Mutating an antibody Fv against a Frankia WXG100 protein

A lone arginine, flanked by acidic and small residues, stands out on one helical face of the target, a WXG100 family type VII secretion protein from Frankia. The binder is an antibody Fv with a heavy chain (HC) and a light chain (LC).

Target: MPSIRVDPDQLEQFANHVVAFGTTMSDEIRGLQTHFDGLDWEDVQRQRFAELVSEHAKRLEALVEVVGQLSPELHAKIGPLREYLGK

Starting binder: VH: EVQLVESGGGLVQPGGSLRLSCAASGFTIIDYRIHWVRQAPGKGLEWVGWIYIRRGITDYADSVKGRFTISADTSKNTAYLQMNSLRAEDTAVYYCARDALVNVYWGQGTLVTVSS VL: DIQMTQSPSSLSASVGDRVTITCRASQDINKKLAWYQQKPGKAPKLLIYSASFLASGVPSRFSGSGSGTDFTLTISSLQPEDFATYYCQQSGSRLFTFGQGTKVEIK

Structure prediction before any mutation:
């Protein structure tokens, strides 16, 4: 009996969802930065908030990357599981 | 296994049109960003554009914007590159690629030659 | 557009050599940089994603480093199968761009 006891189709759907989630989040983070960059804002406070937005965006992208790494790990389990189950 | 197969390349005159296909198997294209990348003979890689079907978003390189359109048919699990107003500088091998954030899978490419 | 400049454009090296290729972005792209290997007549192959992580199945002699604008691909001990052209590619903007490529040739 394999150590993973889940429907391989459902596990694959989840692995694909992980990629879709990460891709969507990366686009949203980029969109937030683009929105900020497009503001009509020309005083000294703009630079302070630009640094904050950039720093938080970098932290969020790092988390998106970690989440994205789940997909290949899950896919590596799906193939052997299908073979064991004859599916 | 994940596979991408490009087709539809060939010889076309300047000003003409072609539609390339990128048939995907082993995954569903709705979940992934699909890119088109081209390479002129003896030259480097040039990104052409992408589609993200789940969000209905496309983007294009400036060199092709307004002339090329990327679309998809999820029932056929296939992406398309419609190329209009072709120019000699569009001569290249065209690849499609599946972007999975931490992995990228490429097709074999299809040659488009734009010549009188 | 974010421009990517690779150095050198080409190099000659022997099996066992340490090879270093650099890539500079015209703007800060954080760590949104990939390295690709391409052999003649073949599609590109992903080596490194997010500046420093090895793609699945890539030998550990490949490594990447950098953040912001300056990035490096290193091959610690060149093997016969590593003679190829290498490209960096940025994904820091929605409009992706490749470097011009670096051809690694046998000496």
């Amino acid at each position: 009996m394999p150590s993973i006891r889940v429907d391989p189709d459902q596990l694959e759907q989840f692995a694909n969802h992980v990629v879709a989630f990460g891709t969507t989040m990366s686009d949203e983070i980029r969109g937030l930065q683009t929105h900020f960059d497009g503001l009509d804002w020309e005083d000294v406070q703009r630079q302070r908030f630009a640094e904050l937005v950039s720093e938080h965006a970098k932290r969020l992208e790092a988390l998106v990357e970690v989440v994205g790494q789940l997909s290949p790990e899950l896919h590596a389990k799906i193939g052997p599981l299908r073979e064991y189950l004859g599916k | 296994e994940v596979q991408l197969v490009e087709s539809g390349g060939g010889l076309v005159q300047p000003g003409g049109s072609l539609r390339l296909s990128c048939a995907a198997s082993g995954f569903t294209i709705i979940d992934y960003r699909i890119h088109w990348v081209r390479q002129a003979p003896g030259k480097g890689l040039e990104w052409v554009g992408w589609i993200y079907i789940r969000r209905g978003i496309t983007d294009y390189a400036d060199s092709v914007k307004g002339r090329f359109t990327i679309s998809a048919d999820t029932s056929k699990n296939t992406a398309y590159l419609q190329m209009n107003s072709l120019r000699a500088e569009d001569t290249a091998v065209y690849y499609c690629a599946r972007d999975a954030l931490v992995n990228v899978y490429w097709g074999q490419g299809t040659l488009v030659t734009v010549s009188s | 557009d974010i421009q990517m400049t690779q150095s050198p454009s080409s190099l000659s090296a022997s099996v066992g050599d340490r090879v270093t290729i650099t890539c500079r972005a015209s703007q800060d792209i954080n760590k949104k940089l990939a390295w690709y290997q391409q052999k003649p007549g073949k599609a590109p192959k992903l080596l490194i994603y997010s500046a420093s992580f090895l793609a699945s199945g890539v030998p550990s002699r490949f490594s990447g480093s950098g953040s912001g604008t300056d990035f490096t691909l290193t091959i610690s001990s060149l093997q016969p199968e590593d003679f190829a052209t290498y490209y960096c590619q940025q994904s820091g903007s929605r409009l992706f761009t490749f470097g011009q490529g670096t051809k690694v040739e046998i000496k």

All structures and outcomes here are computed, not measured. Numbering is sequential along each chain, not by an antibody scheme. Binder residues carry HC or LC, and residues without a prefix belong to the target.

In the starting model, the HC loops lie along the helix from Asn16 to Glu28, with CDR-H3 also reaching Gly68, Gln69 and Pro72. The LC meets Arg30 and the stretch from Lys58 to Gln69. This design is the first running best.

Trial 1. The predicted verdict on HC A100D is reduced binding. HC Ala100, in CDR-H3, packs against Val19, and the variant has no reliable pose. In this arrangement, a carboxylate is probably a poor neighbour for the nonpolar valine.

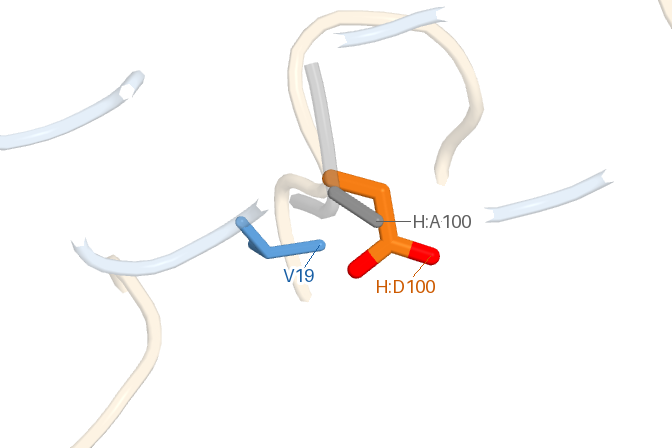
HC A100D beside Val19, with the old side chain gray, the new one orange and target residues blue. Dashes in these pictures mark polar contacts in a single prediction; the discussion ignores those that don't recur across predictions.

Trial 2. Introducing LC D28Q + LC N30W + LC S93E lowers the predicted affinity. In CDR-L1, LC Asp28 forms a salt bridge with Lys58 and LC Asn30 rests against it, while LC Ser93 in CDR-L3 only grazes Arg30. Lost charge pairing or tryptophan's bulk could be responsible, but no dependable pose emerges to tell.

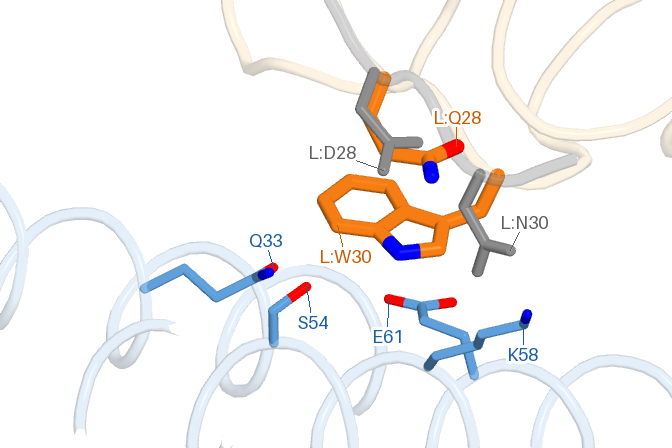
LC N30W and LC D28Q with Gln33, Ser54, Lys58 and Glu61.

Trial 3. Binding is evaluated for HC Y32N + HC A100D + HC N103D, which hurts it in the prediction. HC Tyr32, in CDR-H1, hydrogen-bonds to Asn16 and shares Val19 with HC Ala100, while HC Asn103 hardly reaches Pro72. The new pose is uncertain, but both Val19 partners become small and polar, and HC A100D is already unfavorable alone.

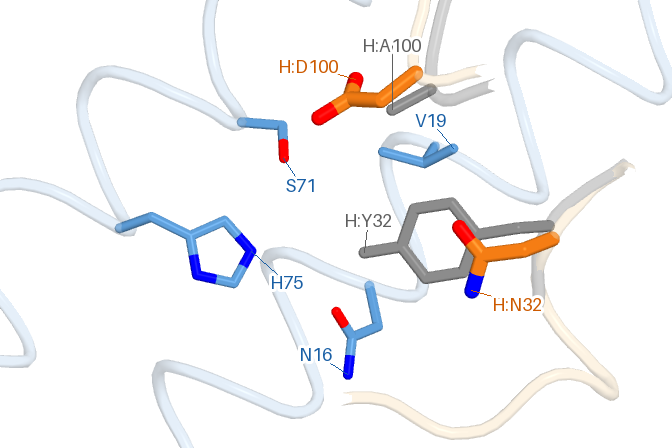
HC Y32N and HC A100D, overlaid on the earlier pose, with Asn16, Val19, Ser71 and His75.

Trial 4. The HC L101V + LC K32R variant, modelled with the target, is seemingly a weaker binder. HC Leu101 lies over Gly22, and LC Lys32 pairs with Glu61 close to the like-charged Arg30. Valine may not reach the hollow left by glycine, or arginine may crowd Arg30; the variant cannot be placed well enough to decide.

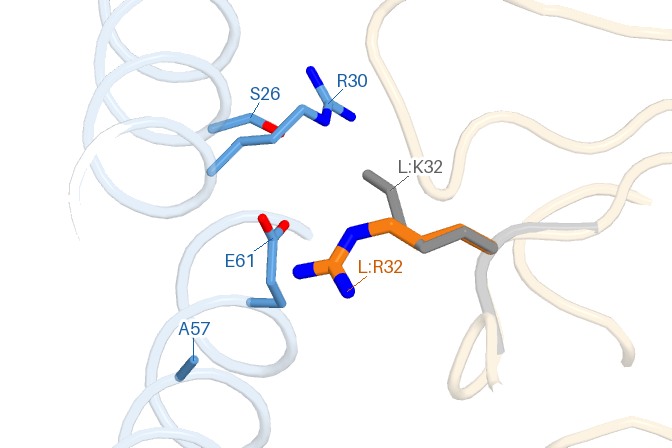
LC K32R, overlaid on the earlier pose, with Ser26, Arg30, Ala57 and Glu61.

Trial 5. Introducing HC R55H + HC N103D is expected to lower binding. HC Arg55, in CDR-H2, lies against Thr24 and forms a salt bridge with Glu28. Histidine, shorter and mostly neutral, is unlikely to keep that bridge, though the pose is unresolved and the added aspartate may contribute.

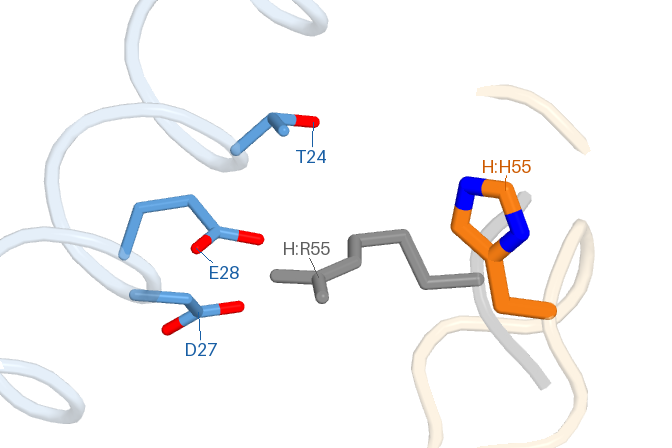
HC R55H, superimposed on the earlier pose, with Thr24, Asp27 and Glu28.

Trial 6. The computed verdict on LC S93T is essentially unchanged binding. The serine has only a marginal contact with Arg30, and threonine retains its hydroxyl, so there may be little to gain or lose. The variant's pose is uncertain, and the serine stays.

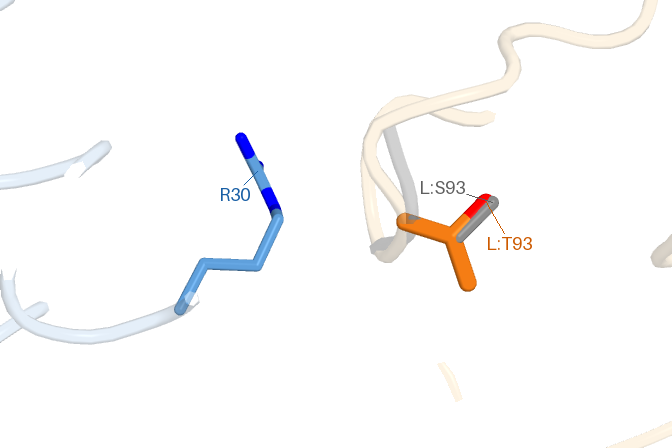
LC S93T next to Arg30.

Trial 7. Introducing HC Y52V + HC R55L + LC K32H lowers the modelled affinity. HC Tyr52, in CDR-H2, packs on Thr23 and hydrogen-bonds to Thr24 and the Ala20 backbone. Its ring goes, along with the charges that pair with Glu28 and Glu61. No convincing pose results, and the losses cannot be ranked.

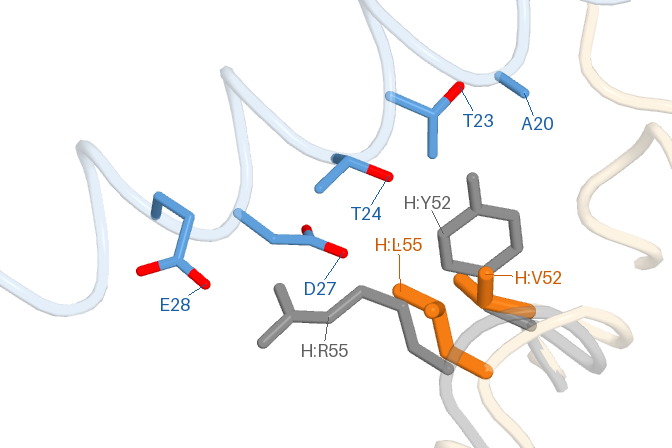
HC Y52V and HC R55L, overlaid on the earlier pose, with Ala20, Thr23, Thr24, Asp27 and Glu28.

Trial 8. Binding is evaluated for LC R94E, which is predicted neither to help nor to hurt appreciably. Like the arginine, the glutamate packs against Arg30, and it adds a hydrogen bond to Ser26. HC Leu101 gains Thr23 and Gly68, LC Tyr49 gains Pro72, and LC Lys32 escapes Arg30, but CDR-L1 lets go of Lys58. These changes apparently cancel, and the mutation is not kept.

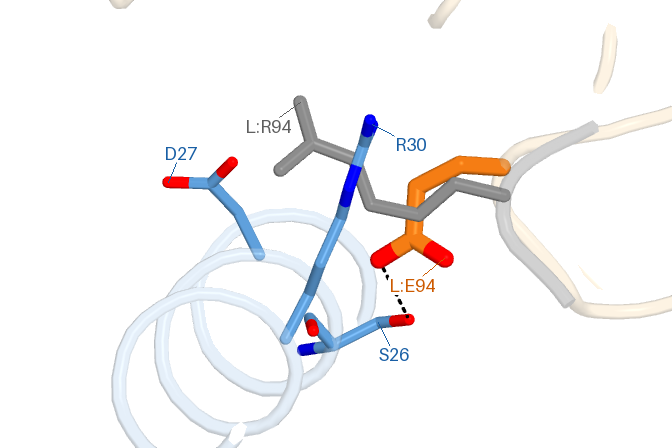
LC R94E with Ser26, Asp27 and Arg30, the old binder laid onto the new pose.

Trial 9. Modelled in the complex, HC D31N + LC S93Y appears to be a weaker binder. HC Asp31, in CDR-H1, packs against Asn16, and LC Ser93 sits at the edge of Arg30. Tyrosine may be too large where threonine is tolerated, but without a trustworthy pose the contacts do not explain the result.

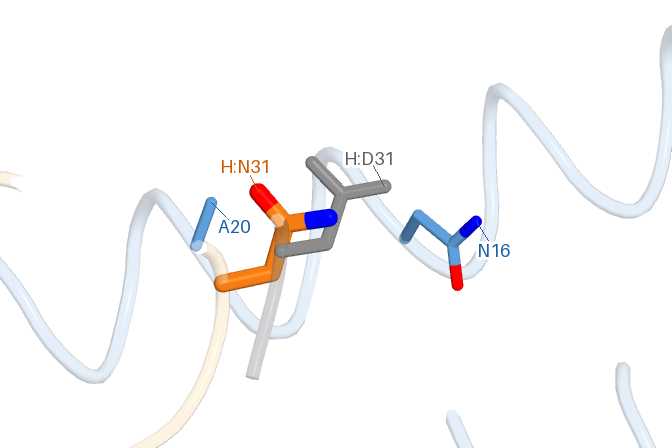
HC D31N with Asn16 and Ala20.

Trial 10. Introducing HC R55T + HC L101K + LC S91R is predicted to lower binding. It removes the partner of Glu28, puts a charge where leucine covers Gly22, and places arginine at a position whose backbone hydrogen-bonds to Arg30. Each could be costly, and the model settles on no clear pose.

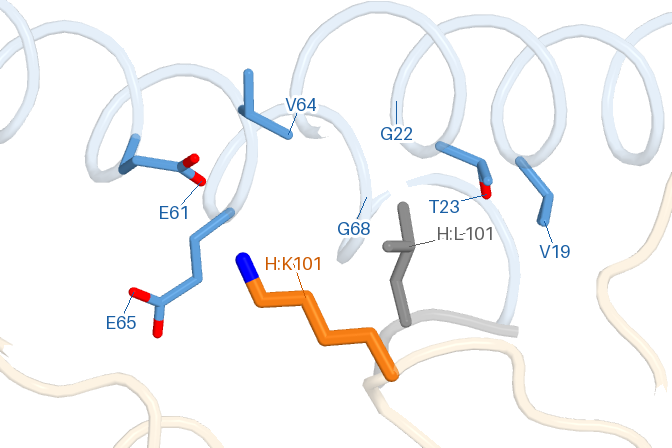
HC L101K, overlaid on the earlier pose, with Val19, Gly22, Thr23, Glu61, Val64, Glu65 and Gly68.

Trial 11. The predicted verdict on HC R55S + LC R94F is reduced binding. Serine cannot form the Glu28 salt bridge, and phenylalanine replaces an arginine lying against Arg30; the resulting pose is doubtful. Every variant lacking HC Arg55 so far fares worse, suggesting that the bridge matters, although none tests it alone.

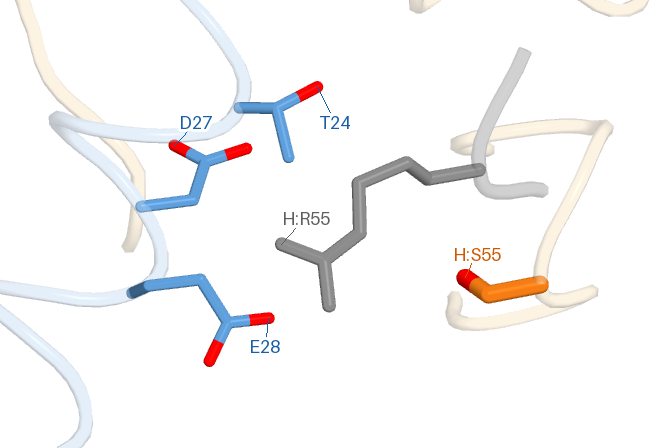
HC R55S with Thr24, Asp27 and Glu28.

Trial 12. Introducing HC Y52F raises the predicted affinity. Without the hydroxyl, the hydrogen bonds to Ala20 and Thr24 disappear, but the ring packs across Ala20, Thr23 and Thr24, and HC Asp31 also reaches Ala20. In this pose, the methyl-rich patch seems to suit a nonpolar ring. The variant becomes the running best.

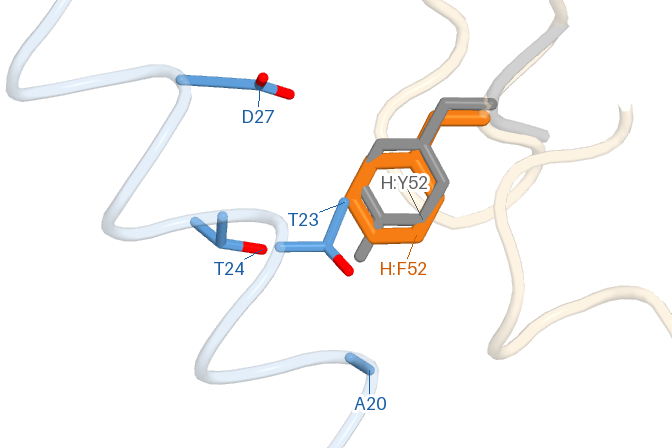
HC Y52F with Ala20, Thr23, Thr24 and Asp27.

Trial 13. Binding is evaluated for HC R33G + HC F52Y + LC F96I, which helps it in the prediction. HC Arg33 pairs with Asp27 but sits near the like-charged Arg30; the glycine instead hydrogen-bonds to Asp27 through its backbone. The pose shifts, and the restored tyrosine now packs on Asp27 and Glu28, hydrogen-bonding to the latter. LC Ile96 packs on Arg30, where phenylalanine had no steady contact. HC Trp50 gains Asp27 and Arg30, and HC Tyr32 gains Thr23, while CDR-H1 releases Asn16 and Ala20. Removing the arginine plausibly lets the helix approach, but the effects are not separated, and all three mutations are carried forward.

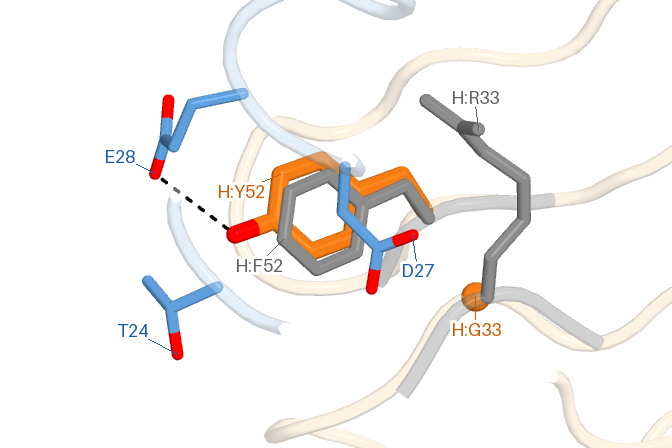
HC F52Y and HC R33G with Thr24, Asp27 and Glu28, the old binder laid onto the new pose.

Trial 14. The HC W50N + LC S50Y variant is, as modelled, a far weaker binder. HC Trp50, in CDR-H2, spans Asp27, Arg30 and Gly31, a surface asparagine is too small to cover. Tyrosine also adds bulk where LC Ser50, in CDR-L2, meets Glu65. With no reliable pose, either mutation could contribute.

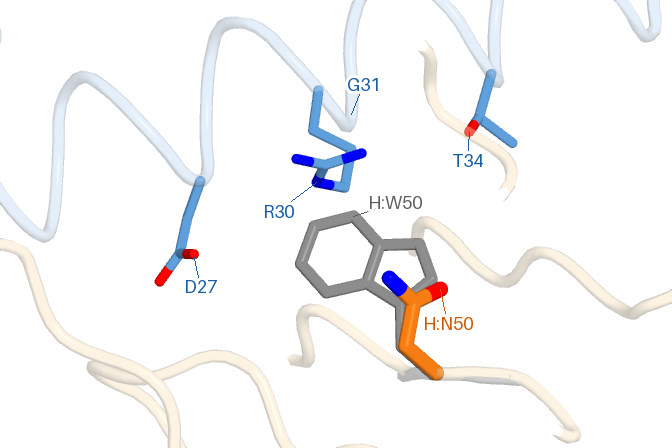
HC W50N, overlaid on the earlier pose, with Asp27, Arg30, Gly31 and Thr34.

Trial 15. Introducing HC D99S + HC A100D is expected to raise binding. Position 99 only brushes Thr23, before and after. HC Ala100 has a backbone hydrogen bond to Thr23; in the variant, HC Leu101 makes that bond and HC Asp100 merely skims Val19 and Thr23. LC Lys32 loses its packing on Glu61. These contacts hardly explain the gain. Unlike in trial 1, the aspartate enters a shifted pose and leaves the loop's net charge unchanged, which may make it acceptable. Both mutations join the running best.

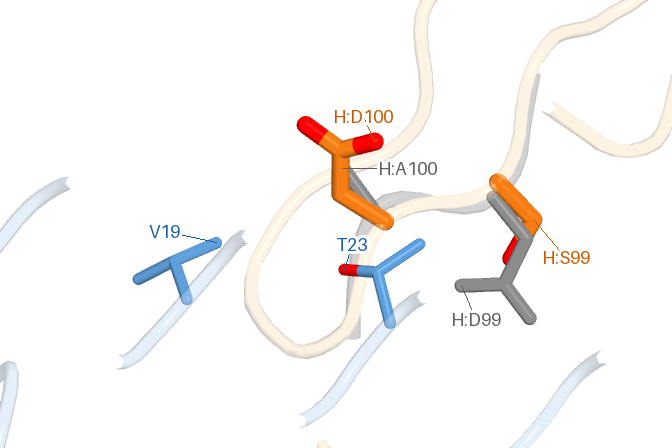
HC A100D and HC D99S with Val19 and Thr23.

Trial 16. The predicted verdict on HC G33H is greatly reduced binding. The glycine's backbone hydrogen-bonds to Asp27, and the histidine variant has no credible pose. The shifted arrangement probably leaves no room for a large side chain here, although the starting pose accommodates arginine.

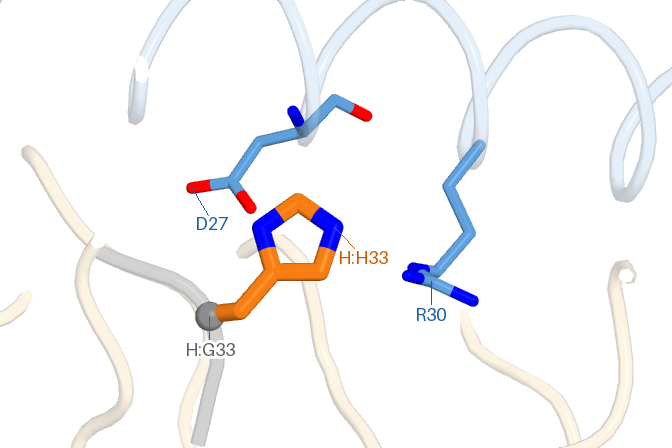
HC G33H with Asp27 and Arg30.

Trial 17. Introducing HC Y52N + LC K31R + LC S50G lowers the computed affinity. Asparagine scarcely reaches Asp27 and Glu28, giving up the tyrosine's packing and hydrogen bond, while both LC positions remain on the fringe of Glu65. LC Ser91 loses its backbone bond to Arg30, and added packing by HC Trp50 on Gly31 and HC Asp100 on Thr23 does not compensate. The missing ring is the likeliest cause, though it is not isolated.

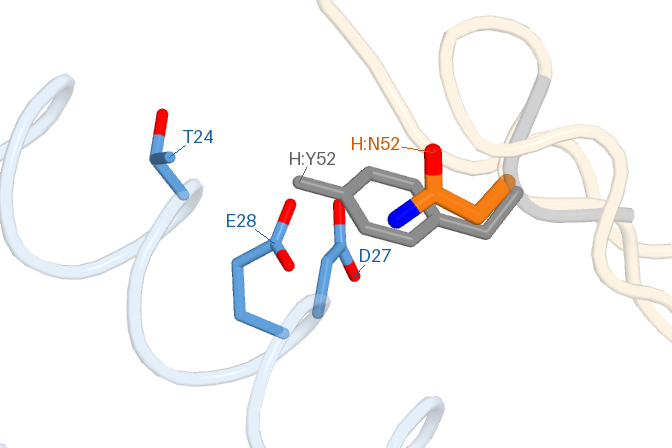
HC Y52N with Thr24, Asp27 and Glu28.

The best design overall comes from trial 15 and differs from the start by HC R33G + HC D99S + HC A100D + LC F96I. It is predicted to bind far better than the start, and its modelled interface is moderately confident.

Final binder: VH: EVQLVESGGGLVQPGGSLRLSCAASGFTIIDYGIHWVRQAPGKGLEWVGWIYIRRGITDYADSVKGRFTISADTSKNTAYLQMNSLRAEDTAVYYCARSDLVNVYWGQGTLVTVSS VL: DIQMTQSPSSLSASVGDRVTITCRASQDINKKLAWYQQKPGKAPKLLIYSASFLASGVPSRFSGSGSGTDFTLTISSLQPEDFATYYCQQSGSRLITFGQGTKVEIK

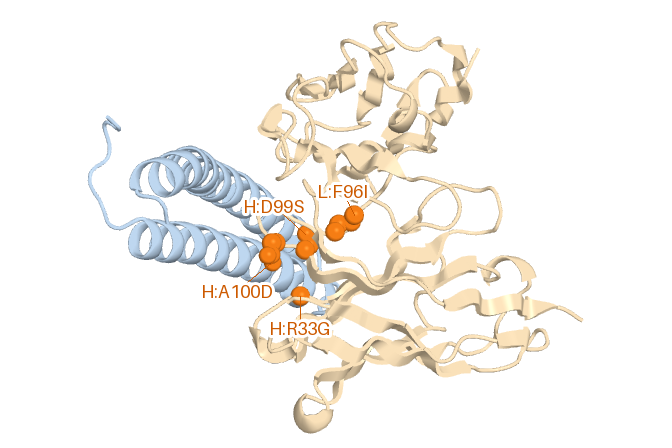
The final complex, with the target pale blue, the binder pale orange and side chains that differ from the start as orange spheres.

The predictions favor a binder centred on Asp27, Glu28 and Arg30. Asp27 takes a backbone hydrogen bond from a glycine at HC 33. Arg30 is packed by a broad aromatic at HC 50 and an aliphatic residue at LC 96, and is hydrogen-bonded by the backbone of LC 91, 93 and 94. Glu28 suits a long cation at HC 55 and a ring at HC 52: tyrosine in the final pose, although phenylalanine does better in the starting one. Around this core, HC Leu101 and HC Val102 cover Gly22, Gly68 and Val19, HC Tyr32 covers Thr23, and HC Ile57 and HC Asp59 meet Thr34. LC Lys32 and LC Arg94 form salt bridges with Glu61 and Asp37.

The models disfavor bulk at HC 33 in the final pose, and aspartate at HC 100 on its own in the starting pose. Less certainly, because these mutations come only in groups, they argue against shrinking the rings at HC 50 and 52, replacing HC Leu101, or removing the charge at HC 55.